Engineer: The target is a STAS-like domain-containing protein from Legionella.

Target sequence: MTSFKINLKDMIASEPSRASAVNIRKEILNLLKVYDTVQLDLKNVNFTPSVADEIIGVLATELGAVIFKQKIHLINVSESQKALMSHVVARRLINSEKSFHKL

Starting nanobody, numbered sequentially along the chain: QVQLQESGGGLVQAGGSLRLSCATSTHLSSILFVAWFRQAPGKEREFVAVLDFFEGDTDYANSVKNRFTISRDNAKNTVYLQMNSLKPEDTAVYYCAANDLDLDLILNGVFTNWGQGTQVTVSS

Predicted starting complex, target first:
Amino acid sequence: MTSFKINLKDMIASEPSRASAVNIRKEILNLLKVYDTVQLDLKNVNFTPSVADEIIGVLATELGAVIFKQKIHLINVSESQKALMSHVVARRLINSEKSFHKL
Amino acid sequence: QVQLQESGGGLVQAGGSLRLSCATSTHLSSILFVAWFRQAPGKEREFVAVLDFFEGDTDYANSVKNRFTISRDNAKNTVYLQMNSLKPEDTAVYYCAANDLDLDLILNGVFTNWGQGTQVTVSS
């Protein structure tokens, strides 16, 4: 029943790195230990595909589709961000659903 | 909702080639992934190839690598599977599948739309 809102713009530096993206994802996972849901506010966030994948794509893999849908709520999502979010999530779920081996 | 229709199947001798087509009802720019699957009688449906429209890369099942090529023609809203050096074990019904841009639909099932399939038969 409890929710925590993250203003993602405040957490992403003007020059985001792989390490900062990983740390943001770890913080989201830690918040889910305390809160039932996390709201990710995407207003004015400028994602690269790699940063979007590290935060959102990998998060979908770690939680799985059911838990991700239940606990992660993206808000203030622009049309371009919507396509990017859908892509990084779908790509990760395709790889984990396993009709599909990368070796 | 994307509608998909496969074509180009048929009977071919081992070592031959076929090109399958997957025509989409919408512009390809609104699609994230198109994949080919196949199902032989009495077997589970298996992955063959995938095209990522966003990144532009492709991937293949090990059993078809270097023989099959997935490609697209945006002007025709069509994805192709070029199948070379065909073997009898490639005999199956081939399906194309796609997902929408809708994250809620993706979270319920990765490939949301499927064609009806096209038969490929490879004679020895």

Analyst: Every structure and every effect on binding here is a computed prediction, with nothing measured.

Engineer: What does N108D in the binder's CDR3 do?

Analyst: Predicted binding is stronger. Asn108 forms a hydrogen bond with target Lys69, and Asp108 turns that into a salt bridge. The gain probably comes from placing a negative charge beside the lysine with almost no change in shape. N108D joins the parent sequence.

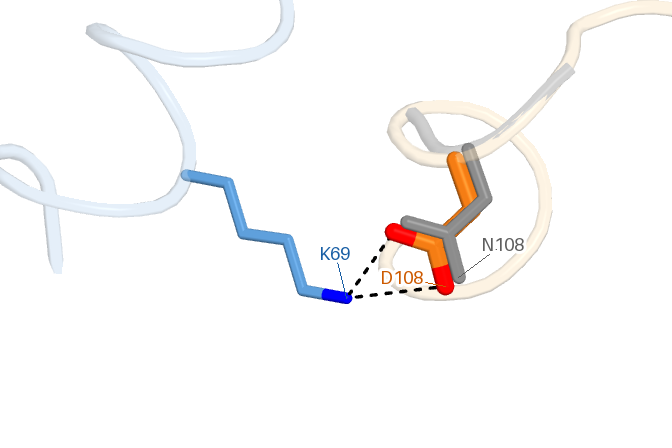
N108D beside target Lys69, with the old side chain in gray, the new one in orange and the target in blue. Here and below, any dashes link polar atoms that lie close in one sampled model; the text counts only contacts that most of the models share.

Engineer: How about F54W/D57Y/F111I, spanning CDR2 and CDR3?

Analyst: This mutant is far inferior by the score and is dropped. Tyr57 rests against target Arg91 but cannot form the salt bridge that Asp57 makes. Trp54 keeps target Ala83 and His87 while losing Leu84, and Ile111 gives up the hold Phe111 has on target Ile94. Binder Phe33 also separates from target His87 and Arg91. With three simultaneous mutations, no single loss can be blamed.

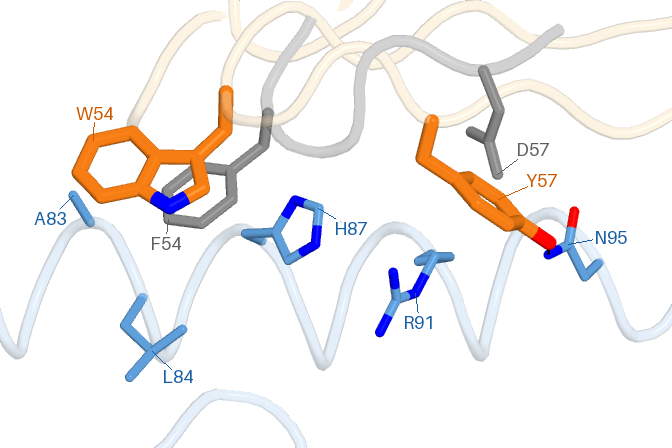
F54W and D57Y with target Ala83, Leu84, His87, Arg91 and Asn95.

Engineer: And G109N in CDR3?

Analyst: Computed binding goes up, so the parent sequence now carries N108D/G109N. Neither glycine nor asparagine touches the target consistently, and the contacts do not explain the gain.

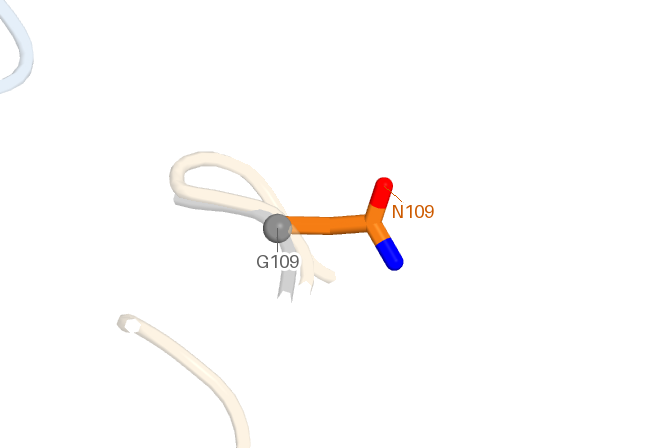
G109N, with no target residue near enough to be drawn.

Engineer: What happens with F33Q in CDR1?

Analyst: Predicted binding is much weaker, and Phe33 stays. Its ring lies against target His87, Ala90, Arg91 and Ile94, along one face of a helix, whereas glutamine only grazes the last three. A flexible polar chain probably cannot replace that broad nonpolar surface. New contacts elsewhere, including a salt bridge from binder Glu55 to target Arg91, do not make up the difference.

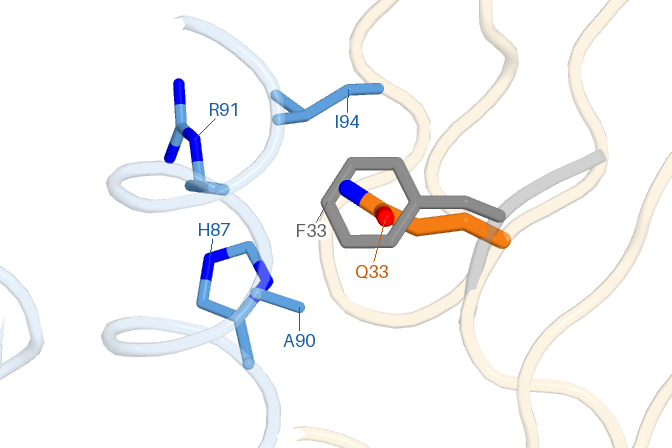
F33Q with target His87, Ala90, Arg91 and Ile94.

Engineer: What about D52T in CDR2?

Analyst: It is computed to be strongly unfavorable and is discarded. Asp52 sits against target His87, hydrogen bonds to it and forms a salt bridge with target Arg91. Threonine makes no lasting contact, and binder Phe33 and Glu55 lose their contact with that histidine too. Glu55 picks up the arginine, yet this is no rescue, suggesting that the placement of the carboxylate matters along with its charge.

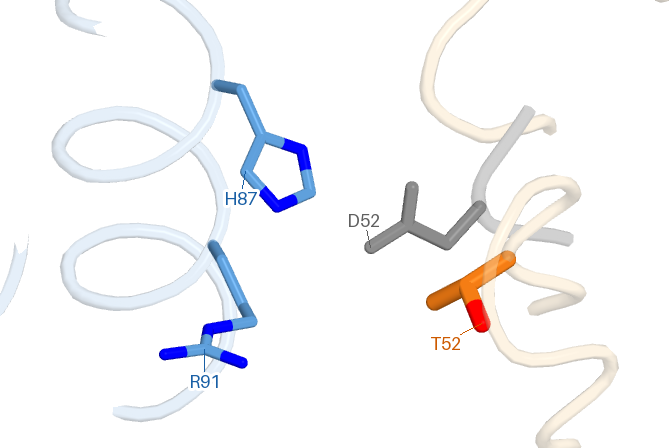
D52T with target His87 and Arg91.

Engineer: How does F54Y fare in the same loop?

Analyst: Computed binding is about the same, so Phe54 remains. Tyrosine still covers target Leu84 and His87, though it no longer reaches Ala83. The added hydroxyl seems to be tolerated without contributing anything.

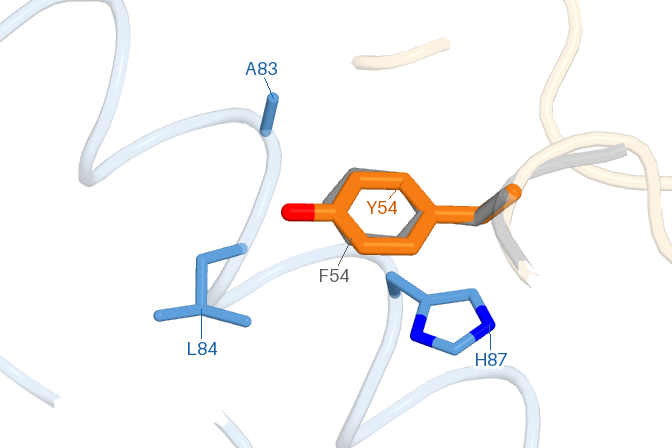
F54Y with target Ala83, Leu84 and His87.

Engineer: And D102S in CDR3?

Analyst: The mutant is level with the parent sequence by the score and is not adopted. Both aspartate and serine merely brush target Ser86, so the charge here appears to matter little.

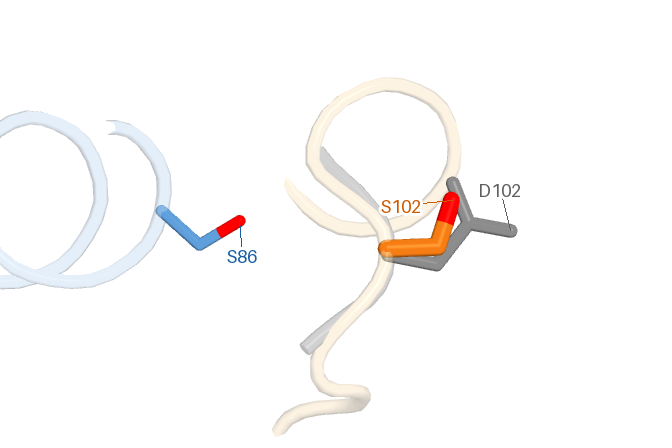
D102S with target Ser86.

Engineer: What does L32F do in CDR1?

Analyst: Computed binding goes down, and Leu32 is retained. Phenylalanine keeps the leucine's contacts with target Ser86 and His87 and extends to Ala83, but binder Phe54 loses its own contact with that alanine. The larger ring may be competing with a neighbor for the same space.

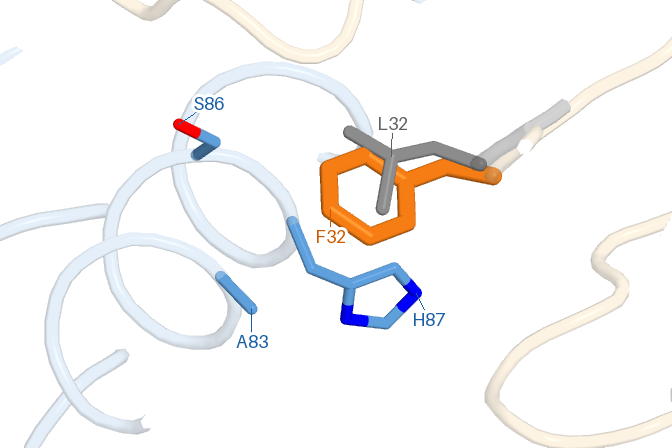
L32F with target Ala83, Ser86 and His87.

Engineer: How about L103M in CDR3?

Analyst: Predicted binding is essentially unchanged. Leu103 lies against target Val89 and makes a backbone hydrogen bond to target Ser86. Methionine lacks that bond but spreads over target Met85, Ser86 and Val89. The exchange may simply be an even one, and the parent sequence keeps leucine.

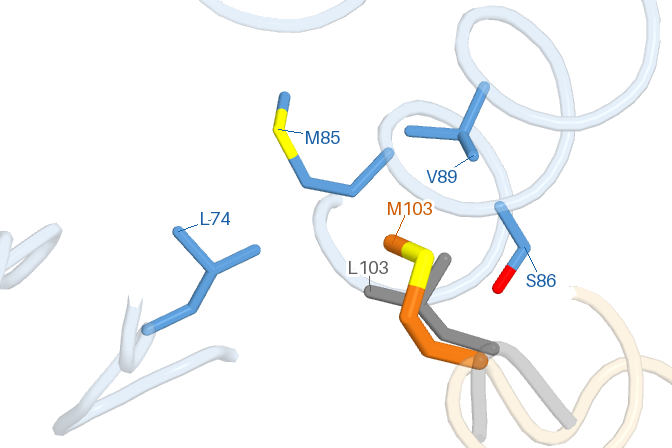
L103M with target Leu74, Met85, Ser86 and Val89.

Engineer: What comes of D52Y/F54N/L107D, across CDR2 and CDR3?

Analyst: It is far inferior by the score and is set aside. The mutant cannot be placed reliably on the target, so its contacts are unknown. In the parent sequence, Asp52 engages target His87 and Arg91, Phe54 covers target Ala83, Leu84 and His87, and Leu107 nestles against target Ala65, Phe68 and Lys69. Removing a salt bridge while making two hydrophobic residues polar plausibly disrupts both patches, though the effects cannot be separated.

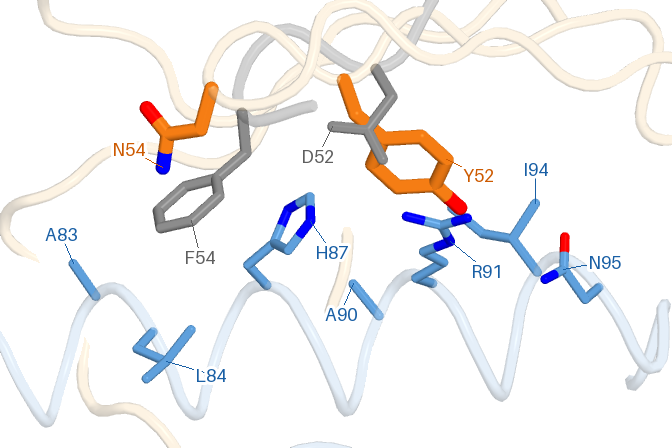
D52Y and F54N with target residues including Ala83, Leu84, His87 and Arg91.

Engineer: Back in CDR1, what about L32E?

Analyst: Predicted binding is weaker, so leucine stays. Glutamate still lies against target Ser86 and His87, and it adds hydrogen bonds to the serine and to the histidine's backbone. Meanwhile, binder Leu101 loses its backbone hydrogen bond to that serine. The new bonds may not repay the cost of stripping water from a charged group. Together with L32F, this suggests a preference for a nonpolar side chain of moderate size.

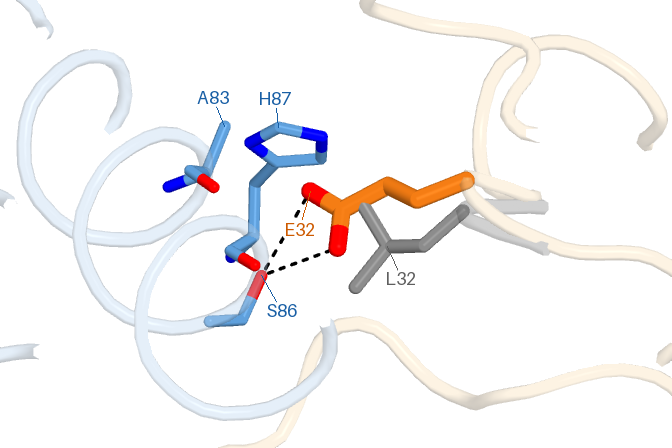
L32E with target Ala83, Ser86 and His87.

Engineer: And L101F in CDR3?

Analyst: It is computed to be neutral and is not carried forward. The backbone hydrogen bond to target Ser86 persists, and the ring adds a contact with target Ala83 that brings no evident benefit.

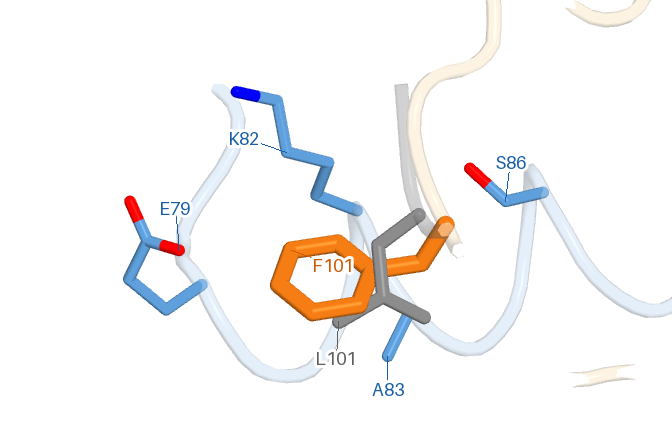
L101F with target Glu79, Lys82, Ala83 and Ser86.

Engineer: How does F33I in CDR1 compare with the parent sequence?

Analyst: Computed binding goes down sharply, and the mutation is rejected. Isoleucine holds on to target Ile94 alone, losing His87, Ala90 and Arg91. Since both glutamine and isoleucine fall far short, the position seems to need the reach and flat face of the ring, beyond simple hydrophobicity.

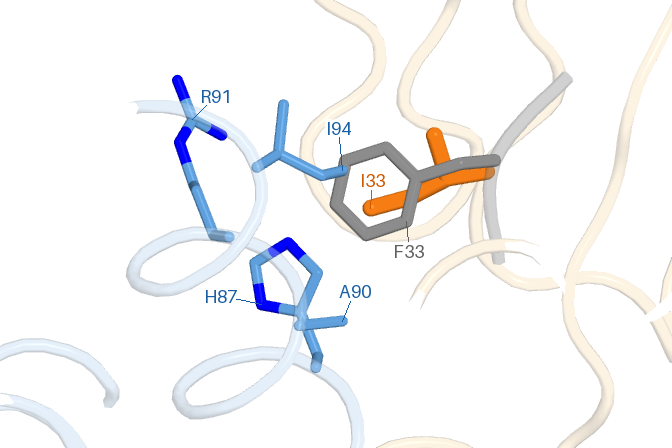
F33I with target His87, Ala90, Arg91 and Ile94.

Engineer: What about F54L in CDR2?

Analyst: Predicted binding hardly moves, and the parent sequence is unchanged. Leucine touches target His87 but gives up Ala83 and Leu84. Phenylalanine, tyrosine and leucine all share the histidine contact and fare alike, so the other two contacts look dispensable.

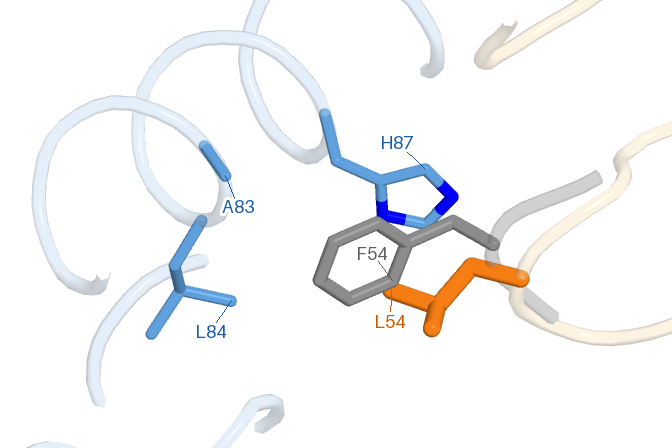
F54L with target Ala83, Leu84 and His87.

Engineer: What does L101P/L105K/T112Y do, all within CDR3?

Analyst: This mutant is superior by the score and becomes the parent sequence. Pro101 lacks the backbone hydrogen bond from Leu101 to target Ser86 and only skims target Lys82, Ala83 and Ser86. Binder positions 105 and 112 have no stable target contact before or after, so the contacts leave the gain unexplained. Proline restricts the backbone and might steady the loop, but none of the three mutations can be credited individually.

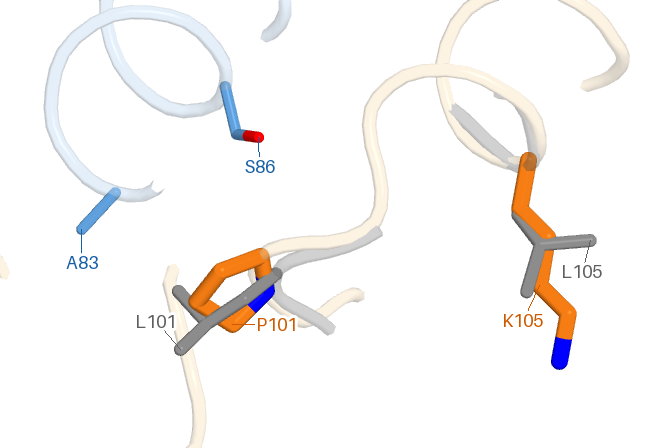
L101P and L105K with target Ala83 and Ser86.

Engineer: And V110F in that loop?

Analyst: It is computed to be unfavorable, so Val110 remains. Phenylalanine keeps the valine's contacts with target Ala90, Leu93 and Ile94 and adds Glu97. However, binder Phe33 and Asp52 no longer pack against target His87, and binder Ile106 loses target Ser86. The extra bulk may shift the nanobody away from that part of the helix.

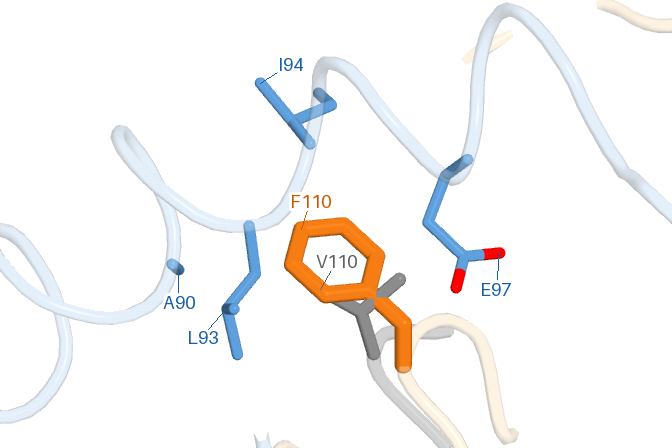
V110F with target Ala90, Leu93, Ile94 and Glu97.

Engineer: How about D59L in CDR2?

Analyst: Computed binding holds about steady, and Asp59 is kept. Leucine gives up the salt bridge with target Lys98 and makes only glancing contact with target Asn95 and Phe100. Framework Phe47 of the binder switches from target Lys98 to Phe100. Either this salt bridge contributes little, or the new packing offsets its loss.

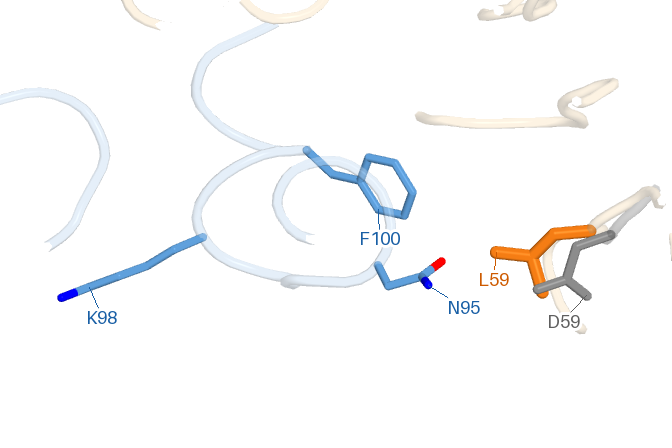
D59L with target Asn95, Lys98 and Phe100.

Engineer: Which design is best overall?

Analyst: The one carrying L101P/L105K/N108D/G109N/T112Y, with every mutation in CDR3. Its predicted binding is far stronger than that of the starting nanobody, and its interface is modelled with confidence.

Final sequence: QVQLQESGGGLVQAGGSLRLSCATSTHLSSILFVAWFRQAPGKEREFVAVLDFFEGDTDYANSVKNRFTISRDNAKNTVYLQMNSLKPEDTAVYYCAANDPDLDKILDNVFYNWGQGTQVTVSS

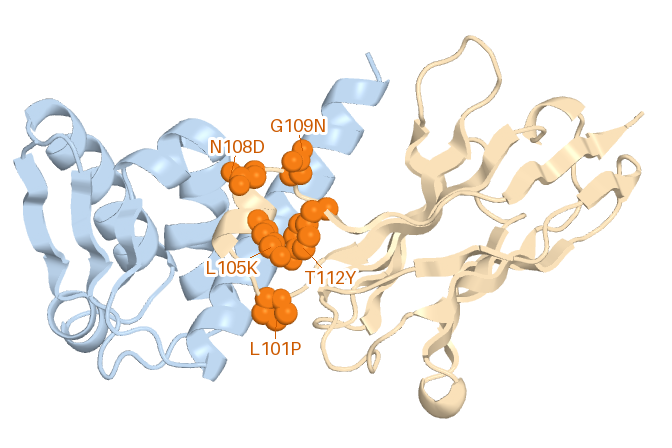
The whole final complex, with the target in pale blue, the binder in pale orange and the side chains that differ from the start as orange spheres.

Engineer: So what does this target want from a binder?

Analyst: The predictions favor a close fit around the target helix bearing His87, Ala90, Arg91 and Ile94. The clearest preferences are the aromatic ring of binder Phe33, which spans those residues, and the short acidic side chain of binder Asp52, which engages the histidine and arginine together. Nearby, they favor a medium nonpolar residue at binder position 32 and a compact valine at 110, while position 54 accepts phenylalanine, tyrosine or leucine.

At target Lys69, they favor a negative charge, supplied by binder Asp108. The binder's acidic Asp57 and hydrophobic Leu107 and Phe111 also look worth keeping, although that evidence comes only from combined mutations. CDR3 residues with little or no target contact can raise computed binding too, as G109N and the L101P/L105K/T112Y set show.

The predictions argue against replacing binder Phe33 or Asp52, putting a bulky ring at 32 or 110, or placing an acid at 32. Extra contacts alone are a poor guide, because a side chain that touches more of the target can cost its neighbors their own contacts.